# Fitting a nanobody to a helix of a DUF5615 protein

The site on this DUF5615 domain-containing protein from Anaerolineae posed a mixed chemical problem. A helix presented leucines and an alanine beside aromatic loop residues, with several acids and an arginine around them. A binder had to cover the nonpolar surface while leaving those charges paired or in water.

Target sequence: MMRFLADENFNNEILRGLRRRVPDIDLTRIQDTELAGKPDTLILEWVAQHNYIVLSHDVNTMRGYFYERLNAELPVPGLFLVHEIKSVGAVIETLELIVLASDDTDWIGEIRYLPF

Starting nanobody: EVQLVESGGGLVQPGGSLRLSCAASGRTFDIIAMAWYRQAPGKGRELVAGIVRDFLTRYADSVKGRFTISRDNAKNTLYLQMNSLRPEDTAVYYCAAVGYGNLRGNVWPAGNFDYWGQGTLVTVSS

Folding the sequences together gives this model.
Amino acid sequence: MMRFLADENFNNEILRGLRRRVPDIDLTRIQDTELAGKPDTLILEWVAQHNYIVLSHDVNTMRGYFYERLNAELPVPGLFLVHEIKSVGAVIETLELIVLASDDTDWIGEIRYLPF
Amino acid sequence: EVQLVESGGGLVQPGGSLRLSCAASGRTFDIIAMAWYRQAPGKGRELVAGIVRDFLTRYADSVKGRFTISRDNAKNTLYLQMNSLRPEDTAVYYCAAVGYGNLRGNVWPAGNFDYWGQGTLVTVSS
């Protein structure tokens, strides 16, 4: 089962909409975990160990840390980057389709920009 | 309702190539995923390749690197390019589709596809 960890500033409208469409989704916000307030580098290390896919609006910083780990051949889960929200519905639809049509192993080491 | 019609099957020698087509007609607007399945004599249907919209693809391990699925939305047509064909690829190949409103859990089990074509025979033989 795919598990998602949303960055602290991730748009709550997306999260609420996604939970409504996929009620059993394993979706957690960073602020609701022991990771609250920790640096992005520690977050990426933790999610890699626990096979979470990261949802983030922080394209510049988060992408940089992700590529550092990938280039160092460290374990990295999937990273879904969402630009400034212009189409909440399109992002929700894309995530729903990802959940229905894939599993966590499809996204290991991948960075994808949503919506598709 | 959606109608699917496959074409492009035939007899080919080992190592050869074929391109299958699946033309979709009817209420194709709602189609979210399409796939190719195959059924060899005496065996069940198995997923060969699938595509969600035009961005997420999946392949059976036995065909990875040899087959390519693609979709032309303007023509409502699904393709399967089959290269480096082997005798074990011999089967009837079926096109399948499912609409967005009918998605149920994981999309890829054959039981989740609502629309099926009649099939096109591919024979790989000397």
């Amino acid at each position: 089962m795919m598990r998602f960890l949303a960055d602290e500033n991730f748009n709550n409208e997306i999260l609420r909409g996604l939970r409504r469409r996929v009620p059993d989704i394993d979706l957690t916000r960073i602020q609701d975990t022991e990771l609250a307030g920790k640096p992005d580098t520690l977050i990426l290390e933790w999610v890699a160990q626990h096979n979470y896919i990261v949802l983030s609006h922080d394209v510049n910083t988060m992408r940089g840390y992700f590529y550092e780990r990938l280039n160092a051949e460290l374990p990295v889960p999937g990273l879904f980057l969402v630009h400034e929200i212009k189409s909440v519905g399109a992002v929700i639809e894309t995530l729903e389709l990802i959940v229905l049509a894939s599993d966590d192993t499809d996204w290991i080491g991948e960075i994808r920009y949503l919506p598709f | 309702e959606v109608q699917l019609v496959e074409s492009g099957g035939g007899l080919v020698q080992p190592g050869g190539s074929l391109r299958l087509s699946c033309a979709a007609s009817g209420r194709t607007f709602d189609i979210i995923a399409m796939a190719w399945y195959r059924q060899a004599p005496g065996k069940g249907r198995e997923l060969v390749a699938g595509i969600v919209r035009d961005f997420l693809t999946r392949y059976a391990d036995s065909v990875k690197g040899r087959f390519t699925i693609s979709r032309d939305n303007a023509k409502n047509t699904l393709y399967l390019q089959m290269n480096s064909l082997r005798p074990e690829d011999t089967a009837v190949y079926y096109c399948a589709a499912v609409g967005y409103g009918n998605l149920r859990g994981n999309v890829w089990p054959a039981g989740n596809f609502d629309y099926w074509g009649q099939g096109t025979l591919v024979t790989v033989s000397s």

Numbering is sequential along each chain, not by an antibody scheme. At the start, the binder's CDR2 lay against target Leu97, Ala101, Trp107 and Phe116, while CDR3 reached Arg21 and the helix from Glu96 to Ala101. All structures and outcomes here were computed, and none was measured.

## 1. L56T/L103T

The predicted effect of L56T/L103T on the starting design was negative. Binder Leu56 had rested against target Ala101, Ser102 and Trp107, and binder Leu103 against target Leu100. The variant could not be placed reliably. Shorter, more polar threonines probably covered these surfaces less well, though neither replacement could be blamed alone.

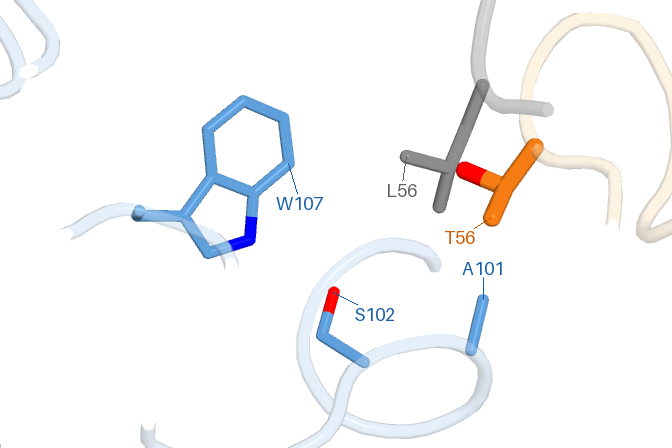
L56T, with the old side chain in gray, the new one in orange, and target Ala101, Ser102 and Trp107 in blue. Throughout, dashed lines are the polar contacts of just the one model drawn; only those that persist from model to model count as bonds in the text.

## 2. R53K/F55S/R58E

With R53K/F55S/R58E, predicted affinity decreased sharply. Binder Arg53 and Arg58 had formed salt bridges with target Glu93 and Asp106, respectively, and binder Phe55 had covered target Leu97 and Phe116. No dependable pose emerged. Lysine kept the charge, so the lost nonpolar ring and the new acid near an aspartate were the likelier causes.

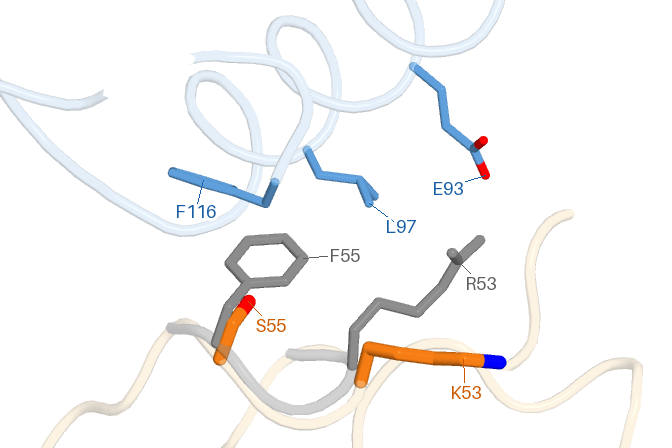
R53K and F55S laid onto the earlier design's pose, with target Glu93, Leu97 and Phe116.

## 3. R58H/Y100R/N106G

R58H/Y100R/N106G was predicted to be harmless and was not carried forward. Binder His58 only grazed target Ala101, losing arginine's hydrogen bond to that backbone and its salt bridge to Asp106. Binder Tyr100 had hydrogen-bonded to target Arg21 and Glu96 and leaned on Leu97, whereas arginine found no lasting partner. Binder position 106 still brushed target Leu100, and binder Ile32 and Arg53 left target Leu97. The contacts did not explain why these losses cost so little.

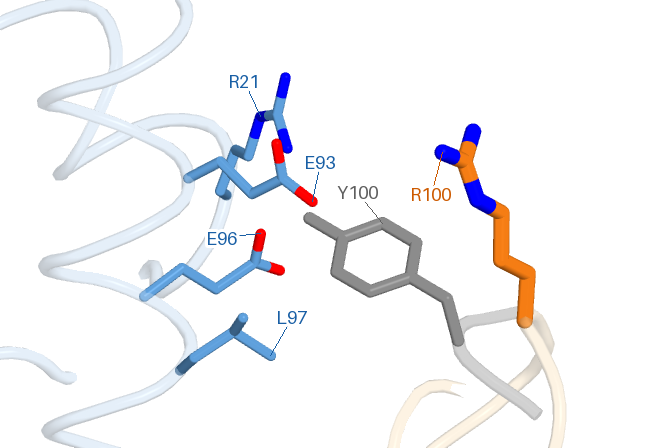
Y100R beside target Arg21, Glu93, Glu96 and Leu97.

## 4. W108M

W108M left predicted affinity about the same, and the start remained the running best. Binder Trp108 had lain against target Ala101 and hydrogen-bonded to its backbone. Methionine, which has no side-chain donor, made no steady contact. Binder Leu56 and Val107 also left Ala101, and Val107 lost its backbone hydrogen bond to target Leu100, suggesting that this edge tolerated loosening.

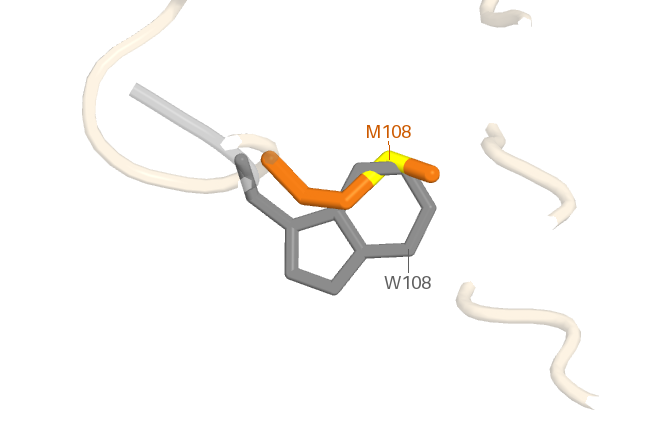
W108M, with the old binder laid onto the new pose.

## 5. L56D

L56D made the modelled interaction much weaker, and the variant had no trustworthy pose. Leucine's contacts with target Ala101, Ser102 and Trp107 suggested a reason: aspartate would have had to shed water in a largely nonpolar spot, with no positive partner to repay the cost.

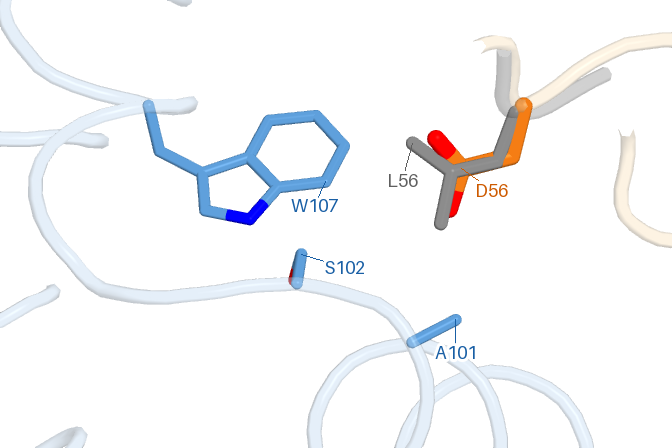
L56D laid onto the earlier design's pose, with target Ala101, Ser102 and Trp107.

## 6. R53P/G105R

R53P/G105R was inferior to the running best by the score. Binder Arg53 had paired with target Glu93 and touched Leu97, while binder Gly105 had skimmed target Leu100. The new geometry was uncertain. Proline removed the charge and may have strained CDR2, but its effect could not be separated from that of the added arginine.

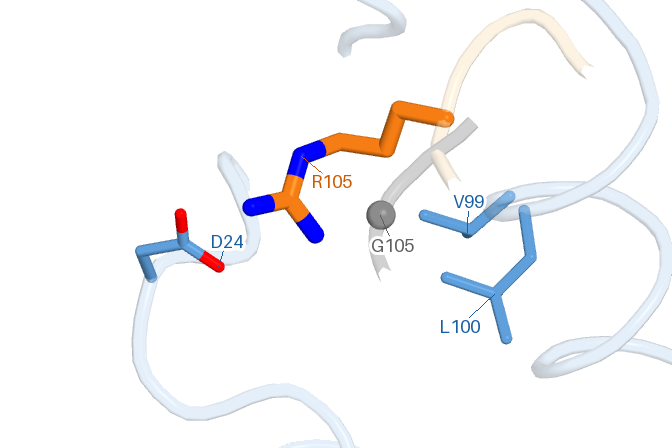
G105R near target Asp24, Val99 and Leu100.

## 7. L56G/G105S

L56G/G105S was predicted to be harmful, and its pose was unresolved. Glycine left no side chain to fill leucine's place against target Ala101, Ser102 and Trp107. That explanation fitted the earlier replacements at binder position 56, although serine near target Leu100 may have contributed.

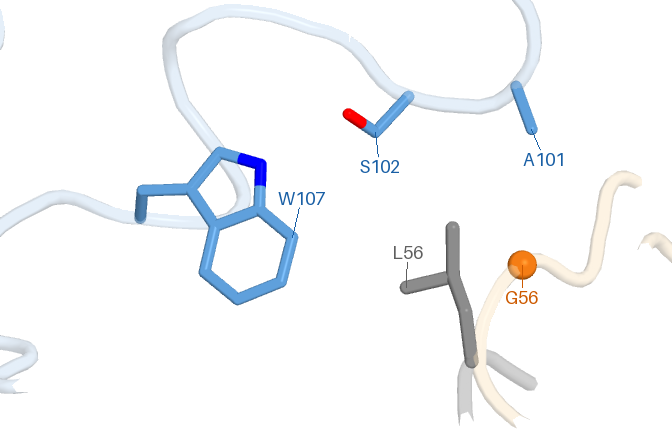
L56G with target Ala101, Ser102 and Trp107.

## 8. G105E

The predicted effect of G105E was neutral, so glycine stayed. Binder Glu105 grazed target Met1 as well as Leu100, and binder Arg58 lost its hydrogen bond to the backbone of target Ala101. A charged side chain apparently had room here but gained little from its nonpolar neighbours.

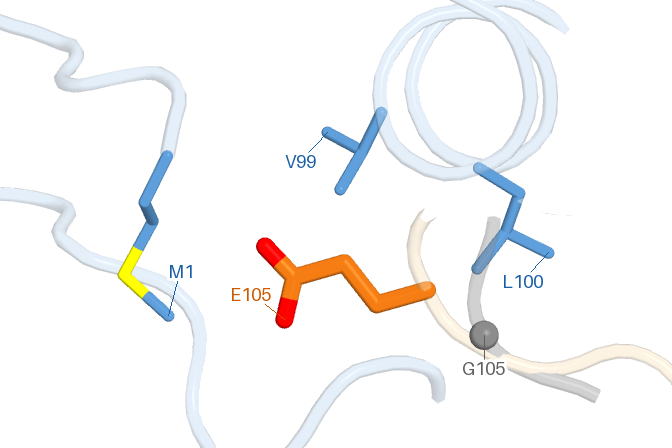
G105E beside target Met1, Val99 and Leu100.

## 9. F55V

F55V was level with the running best by the score and was not kept. Valine held target Phe116 but no longer reached Leu97. Binder Leu56 picked up Phe116, and binder Arg58 added a salt bridge to target Asp103, perhaps offsetting the missing ring.

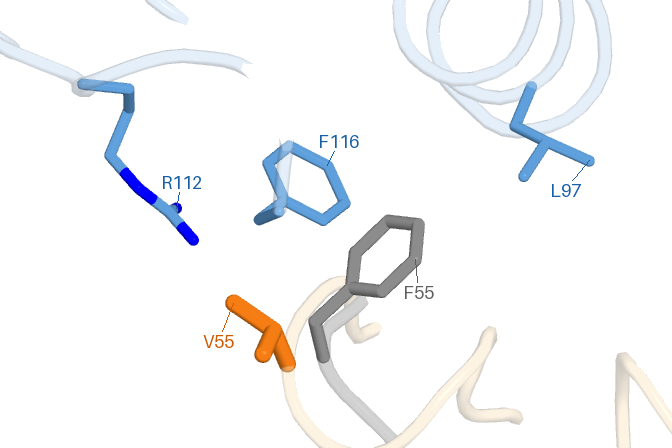
F55V with target Leu97, Arg112 and Phe116.

## 10. F55Y/L56K

Predicted affinity decreased greatly with F55Y/L56K. The original pair had covered target Leu97, Ala101, Ser102, Trp107 and Phe116, but the variant's contacts could not be assigned with confidence. Tyrosine preserved an aromatic ring, so a charge at binder position 56 was the more plausible cause, as with aspartate.

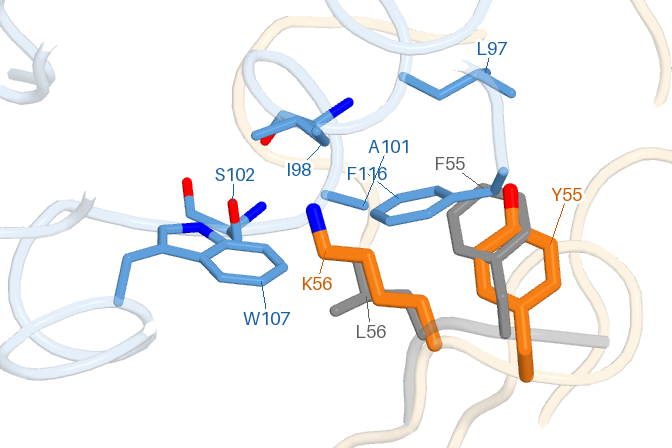
F55Y/L56K laid onto the earlier design's pose, with target Leu97, Ile98, Ala101, Ser102, Trp107 and Phe116.

## 11. F55Y

F55Y alone was predicted to be helpful and became the running best. Tyrosine stayed on target Phe116 but left Leu97, as did binder Arg53. Binder Leu56 shifted from target Ala101 to Leu97, and binder Arg58 gained a salt bridge to target Asp103. The hydroxyl had no evident partner, so the benefit may have come from this repacking. The result also pointed to lysine as the previous variant's liability.

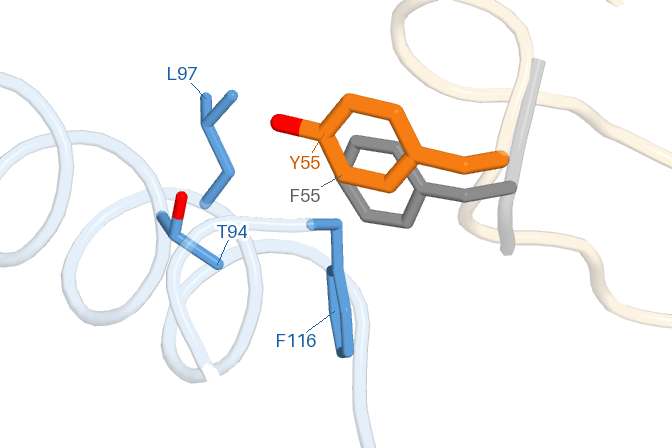
F55Y near target Thr94, Leu97 and Phe116.

## 12. A33R/Y100R/V107I

Added to the new running best, A33R/Y100R/V107I had a strongly negative predicted effect and gave no reliable pose. Binder Ala33 had made no steady contact, binder Tyr100 had hydrogen-bonded to target Arg21 and Glu96, and binder Val107 had met target Ala101 and the Leu100 backbone. Y100R had been tolerated in other company, so crowding by Arg33 or Ile107 was possible, but unproven.

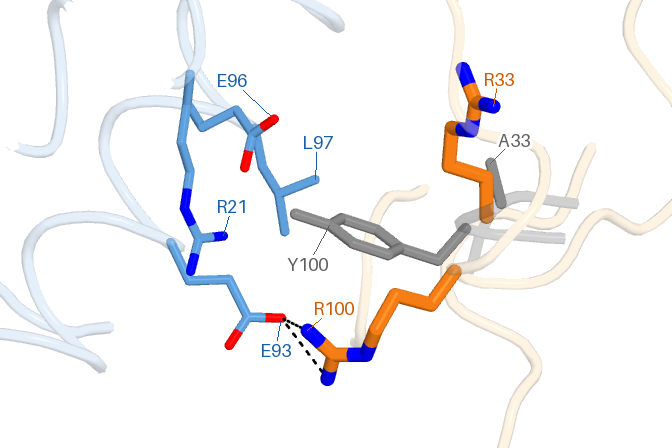
Y100R and A33R with target Arg21, Glu93, Glu96 and Leu97.

## 13. I32V/G105L

The modelled interaction got stronger with I32V/G105L, and both replacements were carried forward. Binder Val32 kept isoleucine's contact with target Leu97. Where glycine had only brushed target Leu100, binder Leu105 settled against Met1, Val99 and Leu100. Binder Asn106 gained a backbone hydrogen bond to Leu100, while binder Arg58 lost its bridge to target Asp106. Added nonpolar burial was the likely benefit, though G105L was not tested alone.

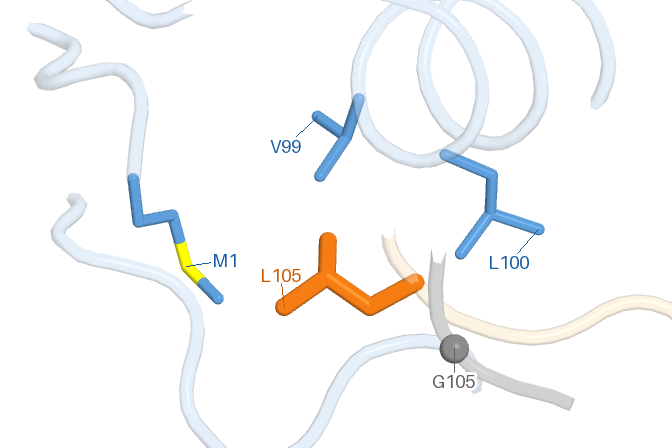
G105L beside target Met1, Val99 and Leu100.

## 14. L105I

L105I was predicted to be harmless, and leucine was retained. Isoleucine kept target Leu100 but gave up Met1 and Val99, which suggested that Leu100 was the contact that mattered most at this position.

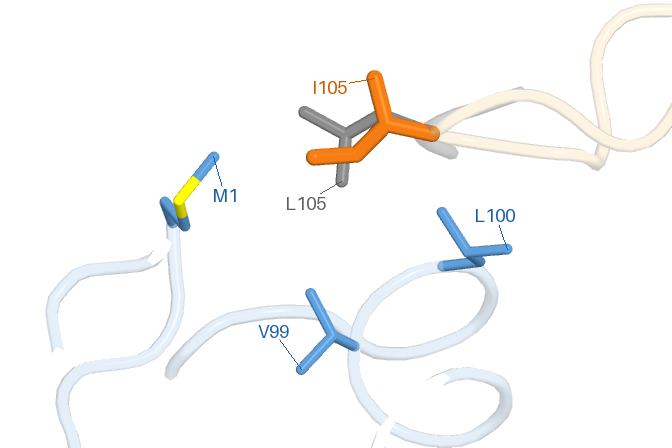
L105I with target Met1, Val99 and Leu100.

## 15. V52A

V52A was far inferior by the score. Binder Val52 had pressed against target Leu97, whereas alanine only skimmed Ala101. Binder Tyr100 also lost its packing against target Glu96 and Leu97, and binder Leu105 left target Met1. Valine's two extra carbons therefore seemed to support the seating of CDR3 as well as the local contact.

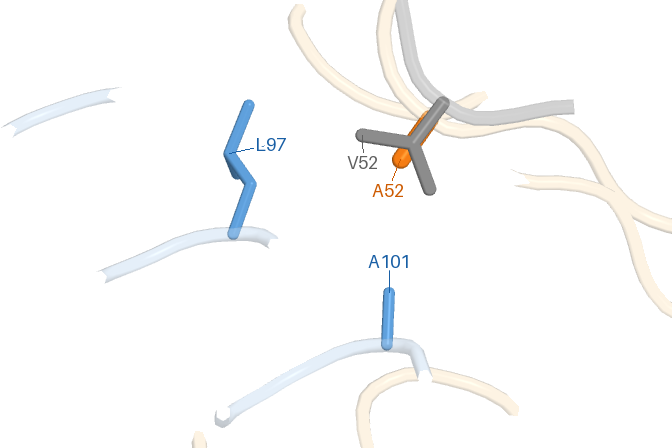
V52A near target Leu97 and Ala101.

## 16. V52I/Y55P/L105F

Predicted affinity increased with V52I/Y55P/L105F, which became the running best. Binder Ile52 kept target Leu97, and binder Pro55 reached target Trp107 and Arg112 in addition to Phe116. Binder Phe105 held target Met1 and Leu100 but not Val99. Binder Arg53 gained a hydrogen bond to the backbone of target Phe116, while binder Asn106 lost its backbone bond to Leu100. Proline may have fixed CDR2 in a suitable shape, but the credit could not be divided among the three.

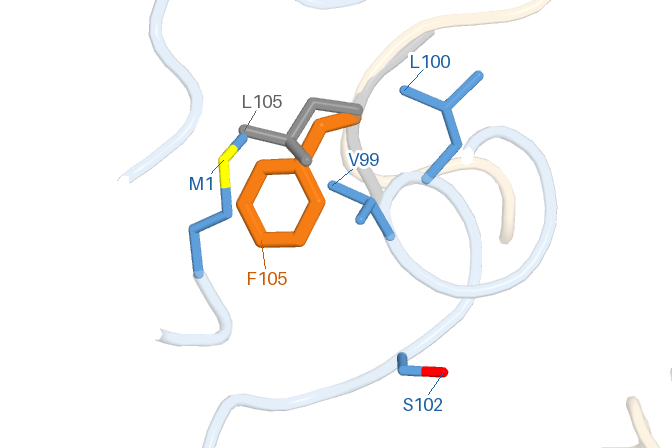
L105F with target Met1, Val99, Leu100 and Ser102.

## The resulting design

The overall best carried I32V/V52I/F55P/G105F relative to the start. It was far superior to the start by the score, and its interface was predicted with moderate confidence.

Final nanobody: EVQLVESGGGLVQPGGSLRLSCAASGRTFDIVAMAWYRQAPGKGRELVAGIIRDPLTRYADSVKGRFTISRDNAKNTLYLQMNSLRPEDTAVYYCAAVGYGNLRFNVWPAGNFDYWGQGTLVTVSS

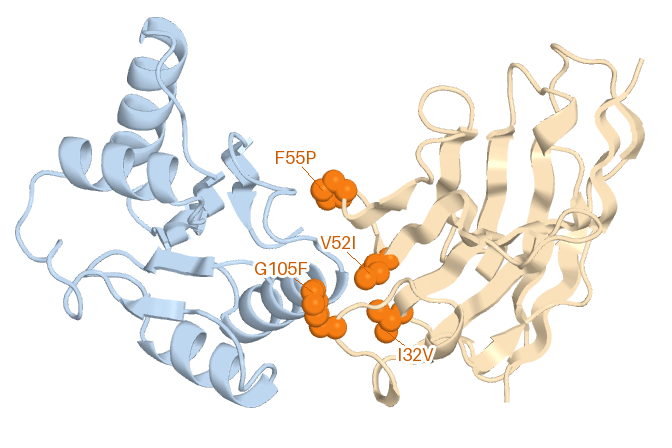
The whole final complex, with the target in pale blue, the binder in pale orange and side chains that differ from the start as orange spheres.

## What this target wanted from a binder

The predictions favored a nonpolar core in CDR2. Binder position 52 needed valine or isoleucine against target Leu97. Position 56 did best with leucine, which finally lay among target Leu97, Ile98, Trp107 and Phe116. Binder position 55 was more permissive, with phenylalanine, valine, tyrosine and proline all reaching target Phe116. In CDR3, the leading designs put leucine, isoleucine or phenylalanine at position 105, over target Leu100.

Around this core, the final model paired binder Arg53 with target Glu93, and binder Arg58 with target Asp103 and Asp106. The need for polar contacts was less clear, since binder Arg58, Tyr100 and Trp108 were each replaced in a variant with little predicted change. The predictions argued most firmly against shrinking binder position 52 to alanine or placing a charge at 56, and more tentatively against small or polar residues at 56 and an acid at 58.